# Designing a minibinder for a Talaromyces DUF7907 protein

The target is a DUF7907 domain-containing protein from Talaromyces, and the sequence shown may be one domain of it. The binder has 67 residues.

Target: MRFSTISLLSLAAAAPVLGQNNGTYLKTHAGKYLGYTMVSRGIMIGLAVDGQSKASKASINSKGNLEIEIEGGESKAGMSLSDISGGPGNLSEVLIGYETPTKGFTFDQNGGLTLDEERFHGFFACREGGEEGQMYWATEETKTPDGCEKLSFAKVA

Starting design: SREEIKREIRRLIREIEAILAANPGGHPRARLIFRILQYYFRKSQENEAILRFVLDPLRALLAELRQ

Predicted starting complex, target first:
Amino acid sequence: MRFSTISLLSLAAAAPVLGQNNGTYLKTHAGKYLGYTMVSRGIMIGLAVDGQSKASKASINSKGNLEIEIEGGESKAGMSLSDISGGPGNLSEVLIGYETPTKGFTFDQNGGLTLDEERFHGFFACREGGEEGQMYWATEETKTPDGCEKLSFAKVA
Amino acid sequence: SREEIKREIRRLIREIEAILAANPGGHPRARLIFRILQYYFRKSQENEAILRFVLDPLRALLAELRQ
Repeated sequence: MRFSTISLLSLAAAAPVLGQNNGTYLKTHAGKYLGYTMVSRGIMIGLAVDGQSKASKASINSKGNLEIEIEGGESKAGMSLSDISGGPGNLSEVLIGYETPTKGFTFDQNGGLTLDEERFHGFFACREGGEEGQMYWATEETKTPDGCEKLSFAKVA
Repeated sequence: SREEIKREIRRLIREIEAILAANPGGHPRARLIFRILQYYFRKSQENEAILRFVLDPLRALLAELRQ
């Protein structure tokens, strides 16, 4: 965990304490937030949730992994874009915390979440699936499957 | 042993597959959990700790599907 800022007055304050760079909420234009749920012991998936109260703070570490706060912020887990196909339109599962985290996530100049991966063709949330709001990703350019919405996450200021 | 765990996992997979096949449009949450567990089973044939991790959720899933 890294604290990015100590003000010049920090000698008086004595702490590179701040959690402000440890995470922020991510939100789509349509008002959905990035979150997660545990669908079985040890199995977590990404969700697009309604409302910041259900959302999870996220950050990008020095390896380019997107890390999600879990268990009330007591720990973090990385996002993995799995090869597990089986979602609507053969979209692939987005897992939290079980596999080697996906590398190459960044925030662009406008705070938008991007991924430097040639196979990455967007995140989606779909009504049909294992969980309401379950996130998926596309391995190739595709039209939005019926019952799904494309997710373009950006940092919440 | 690792081989005993794998054998039990394969048995659970076959039983779950049979139940899901009998209801092709049902159990979307169970199908999600099952897909993920099968994936980790395939990836972790040599890791007993991960095999044990997969075993208990498969047992729980089968028990739930039998209700």

The binder lays its second helix across strands and loops of the target. Binder R29 hydrogen-bonds to the backbone of target V39 and forms a salt bridge with target E131, while binder R35 pairs with target E93. Binder L32, I33, I36, L37, Y39 and Y40 cover a surface that includes target V39, I43, I84, L95, Y98 and Q134. From the third helix, F53 reaches target R41 and G42.

All structures and effects described here are computed predictions of the interface, not measurements. Each trial makes replacements in the template, the best binder so far, and is compared with it.

## Trial 1

R35S/Y39L/I50E is predicted to weaken binding greatly, and the binder cannot be placed reliably. Serine is too short and lacks the charge to reproduce binder R35's salt bridge with target E93. Leucine removes the ring that lay against target I84, while position 50 had no consistent contact. The starting design remains the template.

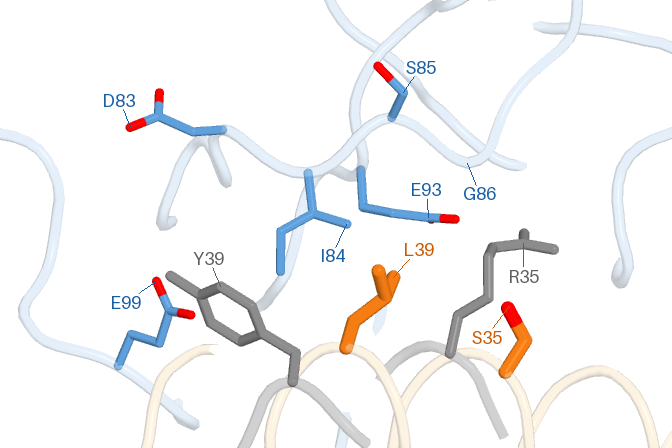
Y39L and R35S near target I84, G86 and E93, with old side chains gray, new ones orange and target residues blue. The close-ups each come from a single predicted structure, whose polar contacts are dashed; the discussion ignores those that don't recur across predictions.

## Trial 2

With R29L/F53T, predicted binding falls sharply and no dependable placement emerges. Leucine cannot supply arginine's side-chain hydrogen bonds or pair with target E131, and threonine offers much less surface than phenylalanine to target R41 and G42. Either loss could be responsible, and neither replacement is kept.

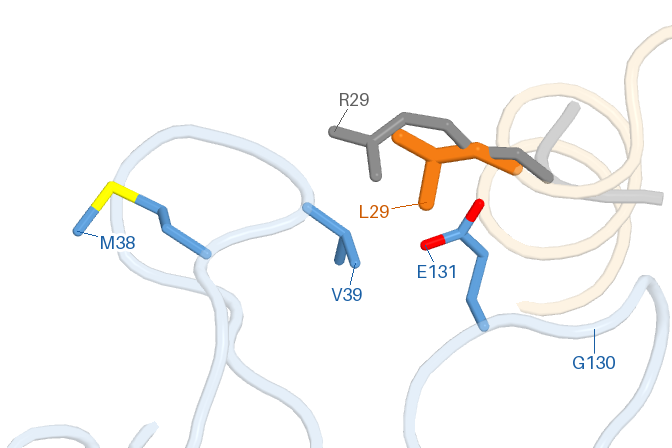
R29L with target M38, V39, G130 and E131.

## Trial 3

I33V/P57N is predicted to bind far better. Valine keeps isoleucine's contacts with target V39 and S40. Asparagine, replacing a proline that grazed target S40, lightly touches target S40, R41 and I43. Elsewhere, binder L32 gains target V39, binder K43 pairs with target D83, and binder I50 meets target E99.

A smaller side chain at 33 and a third helix relieved of proline may let the binder settle more closely, though their contributions cannot be separated. This variant becomes the template.

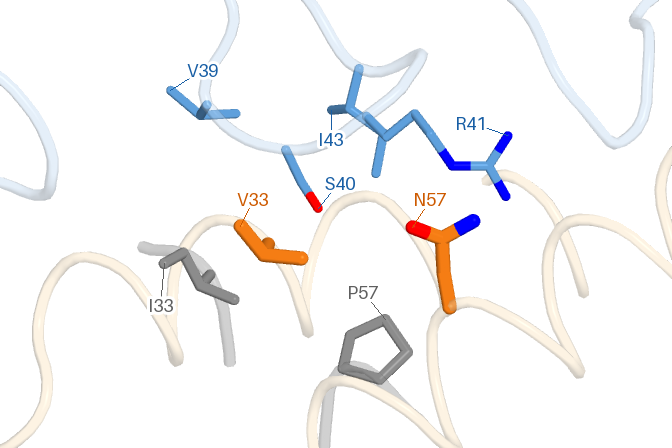
I33V and P57N with target V39, S40, R41 and I43.

## Trial 4

The modelled interface improves with R11E/Y39F/I50V. Phenylalanine retains the contacts that tyrosine makes in the template, with target S82, I84, L95 and Y98, so the hydroxyl seems unnecessary in this largely nonpolar patch. Binder position 50 trades target E99 for a light touch on target L11, and binder position 11 has no consistent contact either way. These contacts do not clearly explain the gain. All three replacements enter the template.

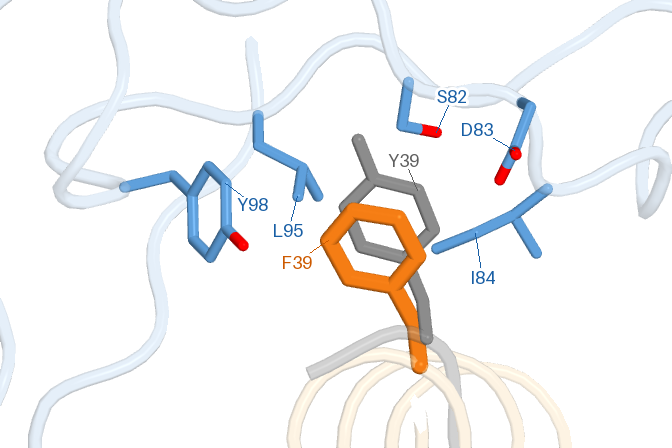
Y39F among target S82, I84, L95 and Y98.

## Trial 5

E15Q/V50M/N57T leaves predicted binding essentially unchanged. The longer methionine rests more fully against target L11, but threonine loses the hydrogen bond that the template's N57 makes to target S40. Binder position 15 stays clear of the target. The effects may be small or may cancel, and the template stands.

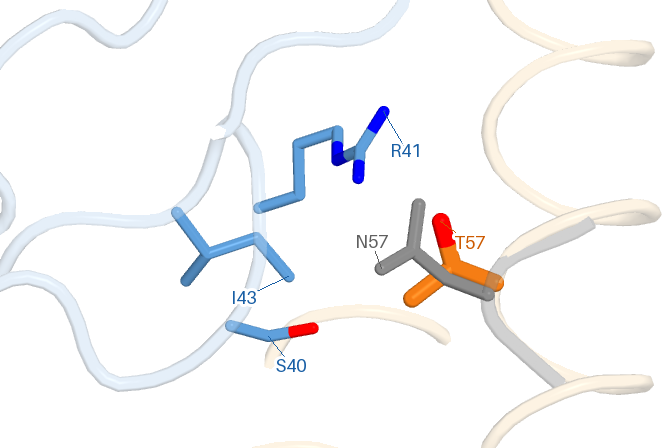
N57T beside target S40, R41 and I43.

## Trial 6

S44N/L55R is predicted to bind about as well as the template. In a binder loop, serine brushed target E99, whereas asparagine hydrogen-bonds to target Y98. Position 55 has no consistent contact before or after. The new bond brings no evident gain, perhaps because water serves these polar groups equally well. Neither replacement is adopted.

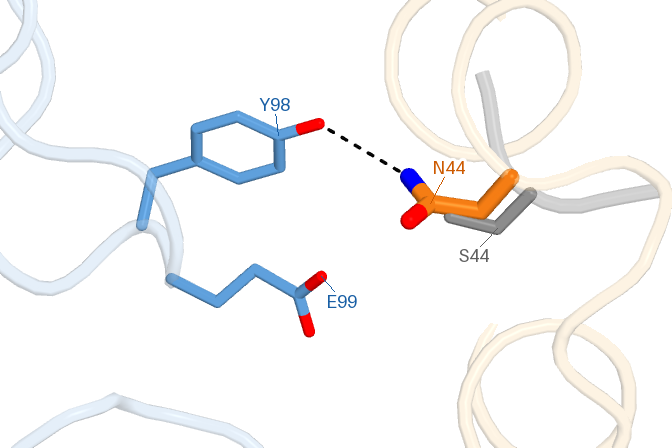
S44N with target Y98 and E99.

## Trial 7

Predicted binding is again about the same with K43E/S44N. Reversing the charge at binder position 43 removes its salt bridge with target D83, leaving a slight contact with target Y98, to which binder N44 again hydrogen-bonds. Since trial 6 showed no gain with N44, the lysine's salt bridge appears dispensable. The template is retained.

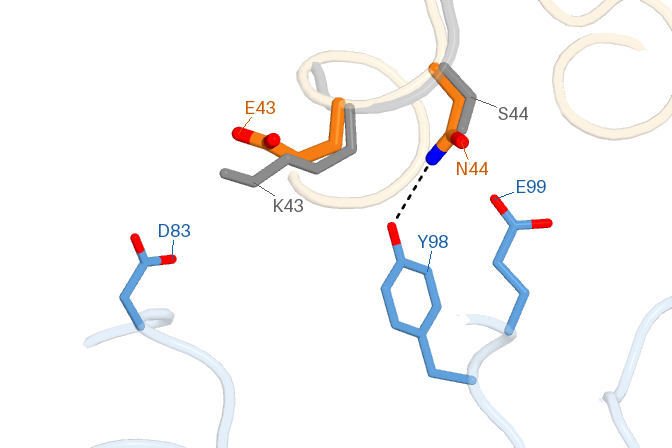
K43E and S44N near target D83, Y98 and E99.

## Trial 8

R29Q/R35Q is predicted to weaken binding severely. Binder Q29 still hydrogen-bonds to the backbone of target V39, but loses the bond to the backbone of target M38 and turns the salt bridge with target E131 into a hydrogen bond. Binder Q35 keeps target I84 while losing G86 and E93, and binder L32 leaves target G130. Polarity alone apparently cannot substitute for arginine's charge and reach at one or both positions. The variant is discarded.

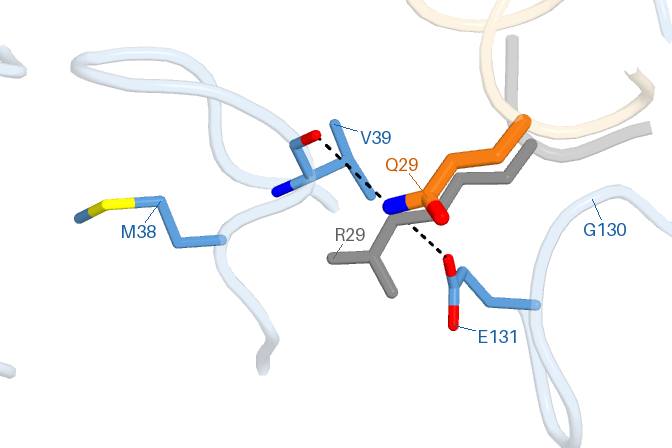
R29Q with target M38, V39, G130 and E131.

## Trial 9

L32E/R35P/A49G is predicted to bind far worse, with no trustworthy placement. Glutamate puts a negative charge where leucine met target V39, G130 and Q134, close to target E131. Proline removes the salt bridge to target E93 and may distort the helix. Glycine, replacing an alanine that skimmed target L11, also tends to destabilize helices. None is kept.

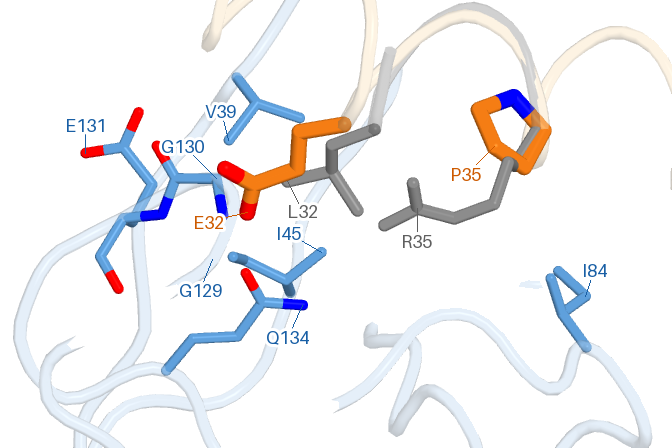
L32E and R35P, overlaid on the template's pose, near target V39, I84, E131 and Q134.

## Trial 10

Predicted binding is reduced by R35Y/K43Q. Tyrosine preserves arginine's contacts with target I84 and G86 but cannot form the salt bridge with target E93. Glutamine exchanges the pairing with target D83 for contact with target Y98. Because losing that pairing was tolerated in trial 7, position 35 is the likelier cause. The template stays.

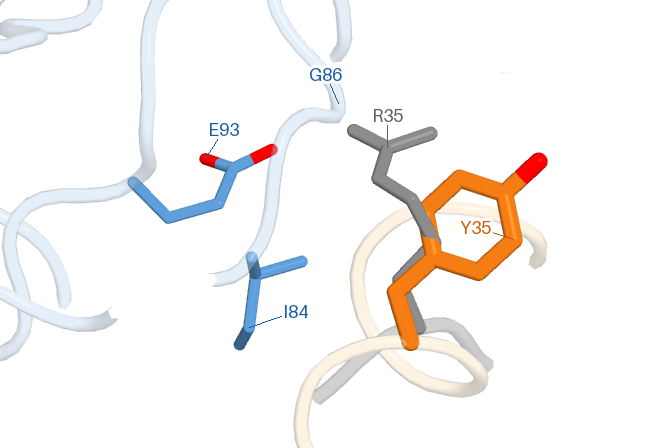
R35Y with target I84, G86 and E93.

## Trial 11

The modelled interface deteriorates greatly with V33W/I36R/V50I, and the binder's position becomes uncertain. Tryptophan may be too bulky for valine's place against target V39 and S40. Arginine brings a charge to the hydrophobic contact with target I43 and L95. V50I is probably minor, since an earlier template carried isoleucine there. The variant is dropped.

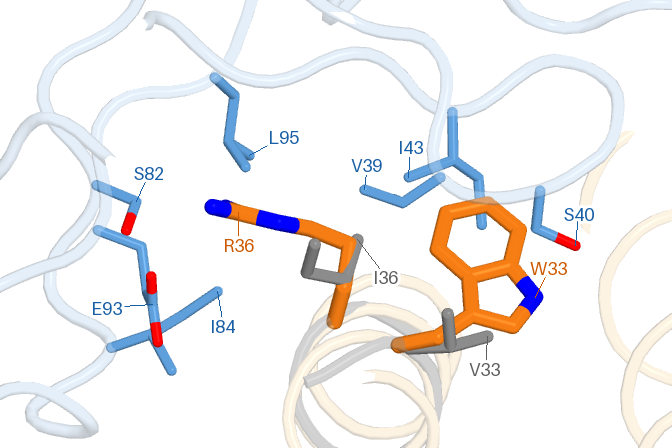
V33W and I36R, overlaid on the template's pose, near target V39, S40, I43 and L95.

## Trial 12

R29I/L32Y/L37K is predicted to bind much worse, and no credible arrangement is found. Isoleucine cannot make arginine's polar links to target M38, V39 and E131. Tyrosine may crowd leucine's site by target Q134, and lysine replaces a nonpolar partner of target I43. With all three sites disturbed, no single cause stands out. The template holds.

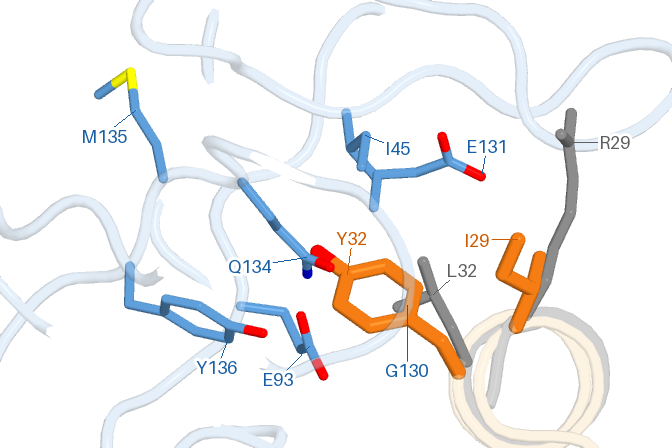
R29I and L32Y, overlaid on the template's pose, near target I45, G130, E131 and Q134.

## Trial 13

L32D/R42I causes a large drop in predicted binding and leaves the placement unresolved. Short, charged aspartate is a poor substitute for leucine against target V39, and target E131 may repel it. Isoleucine cannot maintain binder R42's salt bridge with target D83. Neither replacement goes forward.

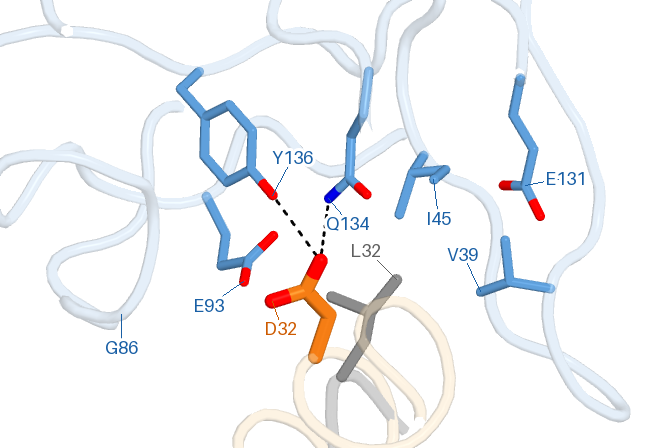
L32D near target V39, E93, E131 and Q134.

## Trial 14

L32W/I36T/R42W is predicted to weaken binding greatly, again without a reliable placement. Tryptophan at 32 is hydrophobic but may not fit beside target G130 and Q134. Threonine gives target I43 and L95 a smaller, more polar partner, and tryptophan at 42 lacks the charge to pair with target D83. The template is unchanged.

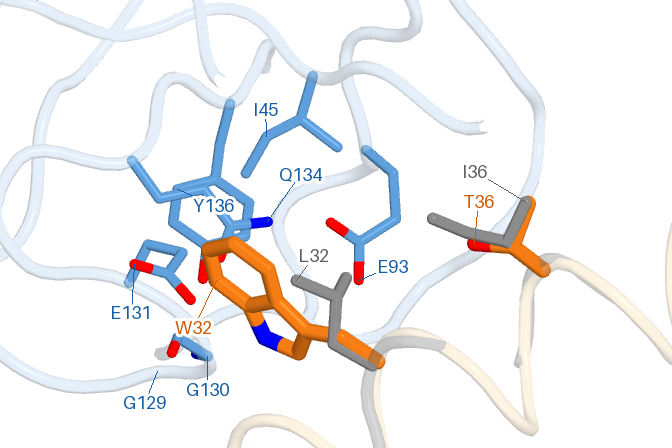
L32W and I36T, overlaid on the template's pose, near target I45, E93, G130 and Q134.

## Trial 15

With L32M/R35H/Y40P, the modelled interface deteriorates. Methionine keeps leucine's contacts and adds target I45. Histidine hydrogen-bonds to the backbone of target S85 but gives up target E93, while proline loses tyrosine's contacts with target L11 and Y98. The binder shifts, and its I36 and F39 both leave target L95. The added contacts apparently fail to offset these losses, so the template remains.

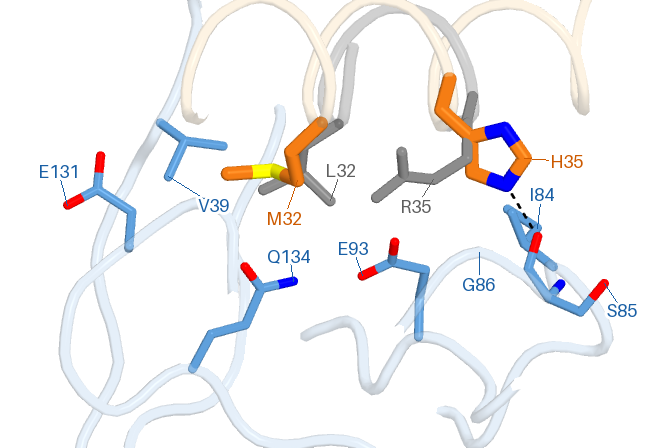
L32M and R35H near target V39, I84, S85, E93 and Q134.

## Trial 16

I36V/Y40A/R42I is predicted to bind worse. Valine retains target I43 and L95 and adds I84, but alanine gives up target L11 and Y98 and merely grazes L8. The salt bridge from binder position 42 to target D83 also disappears. R42I still permits a defined pose here, which suggests that L32D did much of the damage in trial 13. These replacements are set aside.

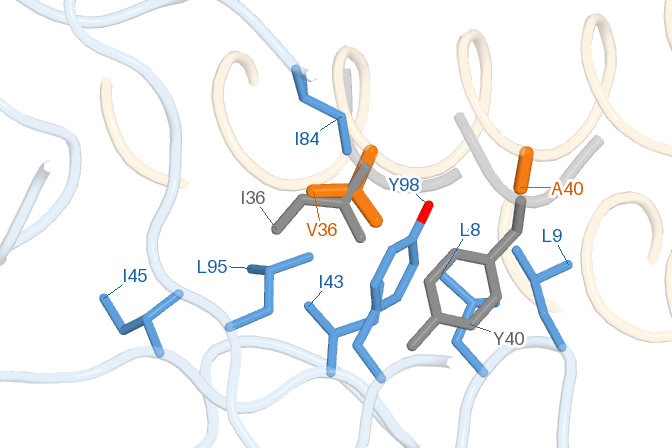
I36V and Y40A near target L8, I43, I84, L95 and Y98.

## Trial 17

Predicted binding is greatly reduced by L32I/L37K/A49L. Isoleucine keeps leucine's partners and adds target I45. Lysine leaves target I43 to hydrogen-bond with target Y98, and position 49 loses its slight contact with target L11. The binder moves, breaking its R29 hydrogen bond to the backbone of target V39. Losing the nonpolar contact at 37 may drive the shift, although branching at 32 could contribute. The template is kept.

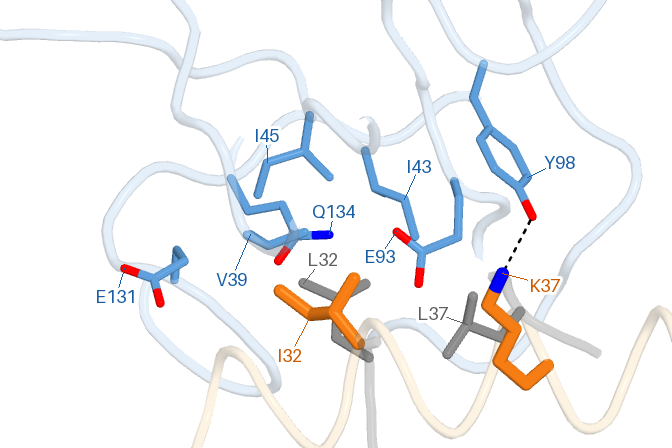
L32I and L37K near target V39, I43, I45, Y98 and Q134.

## Trial 18

R29K/Y40R/F53W is predicted to weaken binding. Lysine preserves the salt bridge with target E131 but not the backbone hydrogen bonds to target M38 and V39, suggesting that arginine supplies more than charge. Binder R40 keeps target Y98 and pairs with target E99, but loses target L11. Binder W53 retains target G42 and I43 while losing L11 and R41, and binder I36 and F39 leave target L95. The variant is not adopted.

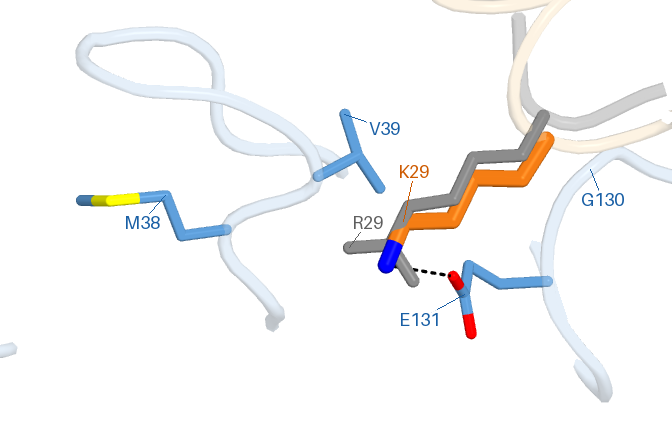
R29K with target M38, V39, G130 and E131.

## The resulting design

The best design comes from trial 4 and carries R11E/I33V/Y39F/I50V/P57N. It is predicted to bind far better than the starting design, with a confidently modelled interface.

Final design: SREEIKREIRELIREIEAILAANPGGHPRARLVFRILQFYFRKSQENEAVLRFVLDNLRALLAELRQ

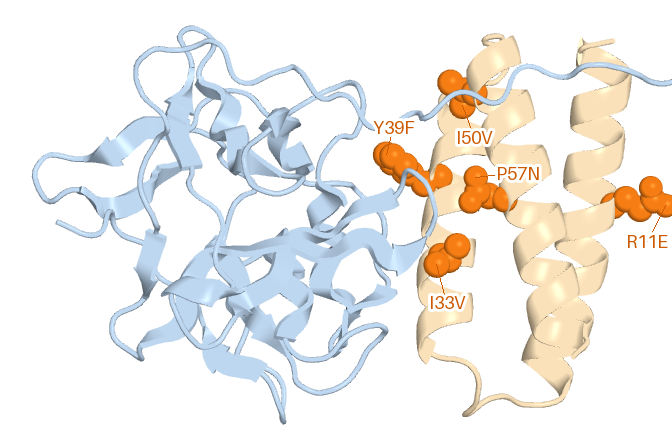
The whole complex, with the target pale blue, the binder pale orange and side chains that differ from the start as orange spheres.

## What the target wants

The predictions favor a helix with a hydrophobic face and two well-placed arginines. Binder R29 combines a salt bridge to target E131 with hydrogen bonds to the backbone of target M38 and V39. Binder R35 lies along target I84 and G86 and pairs with target E93. Every variant replacing either arginine fares worse, although each also carries other replacements.

The favored face has medium-sized aliphatic side chains: binder L32 and V33 against target V39, and binder I36 and L37 against target I43. Aromatic rings extend it, with binder F39 against target I84, L95 and Y98, binder Y40 against target L11 and Y98, and binder F53 against target L11, R41, G42 and I43. At the margins, binder R42 pairs with target D83 and binder N57 hydrogen-bonds to target S40, though neither is shown to be essential. Binder positions 15, 43, 44, 50 and 55 appear more tolerant.

The predictions argue against charges at binder positions 32, 36 and 37, large rings at 32 and 33, and proline within the contacting helices. They also give little reason to trade an established hydrophobic contact for a new polar bond at the edge.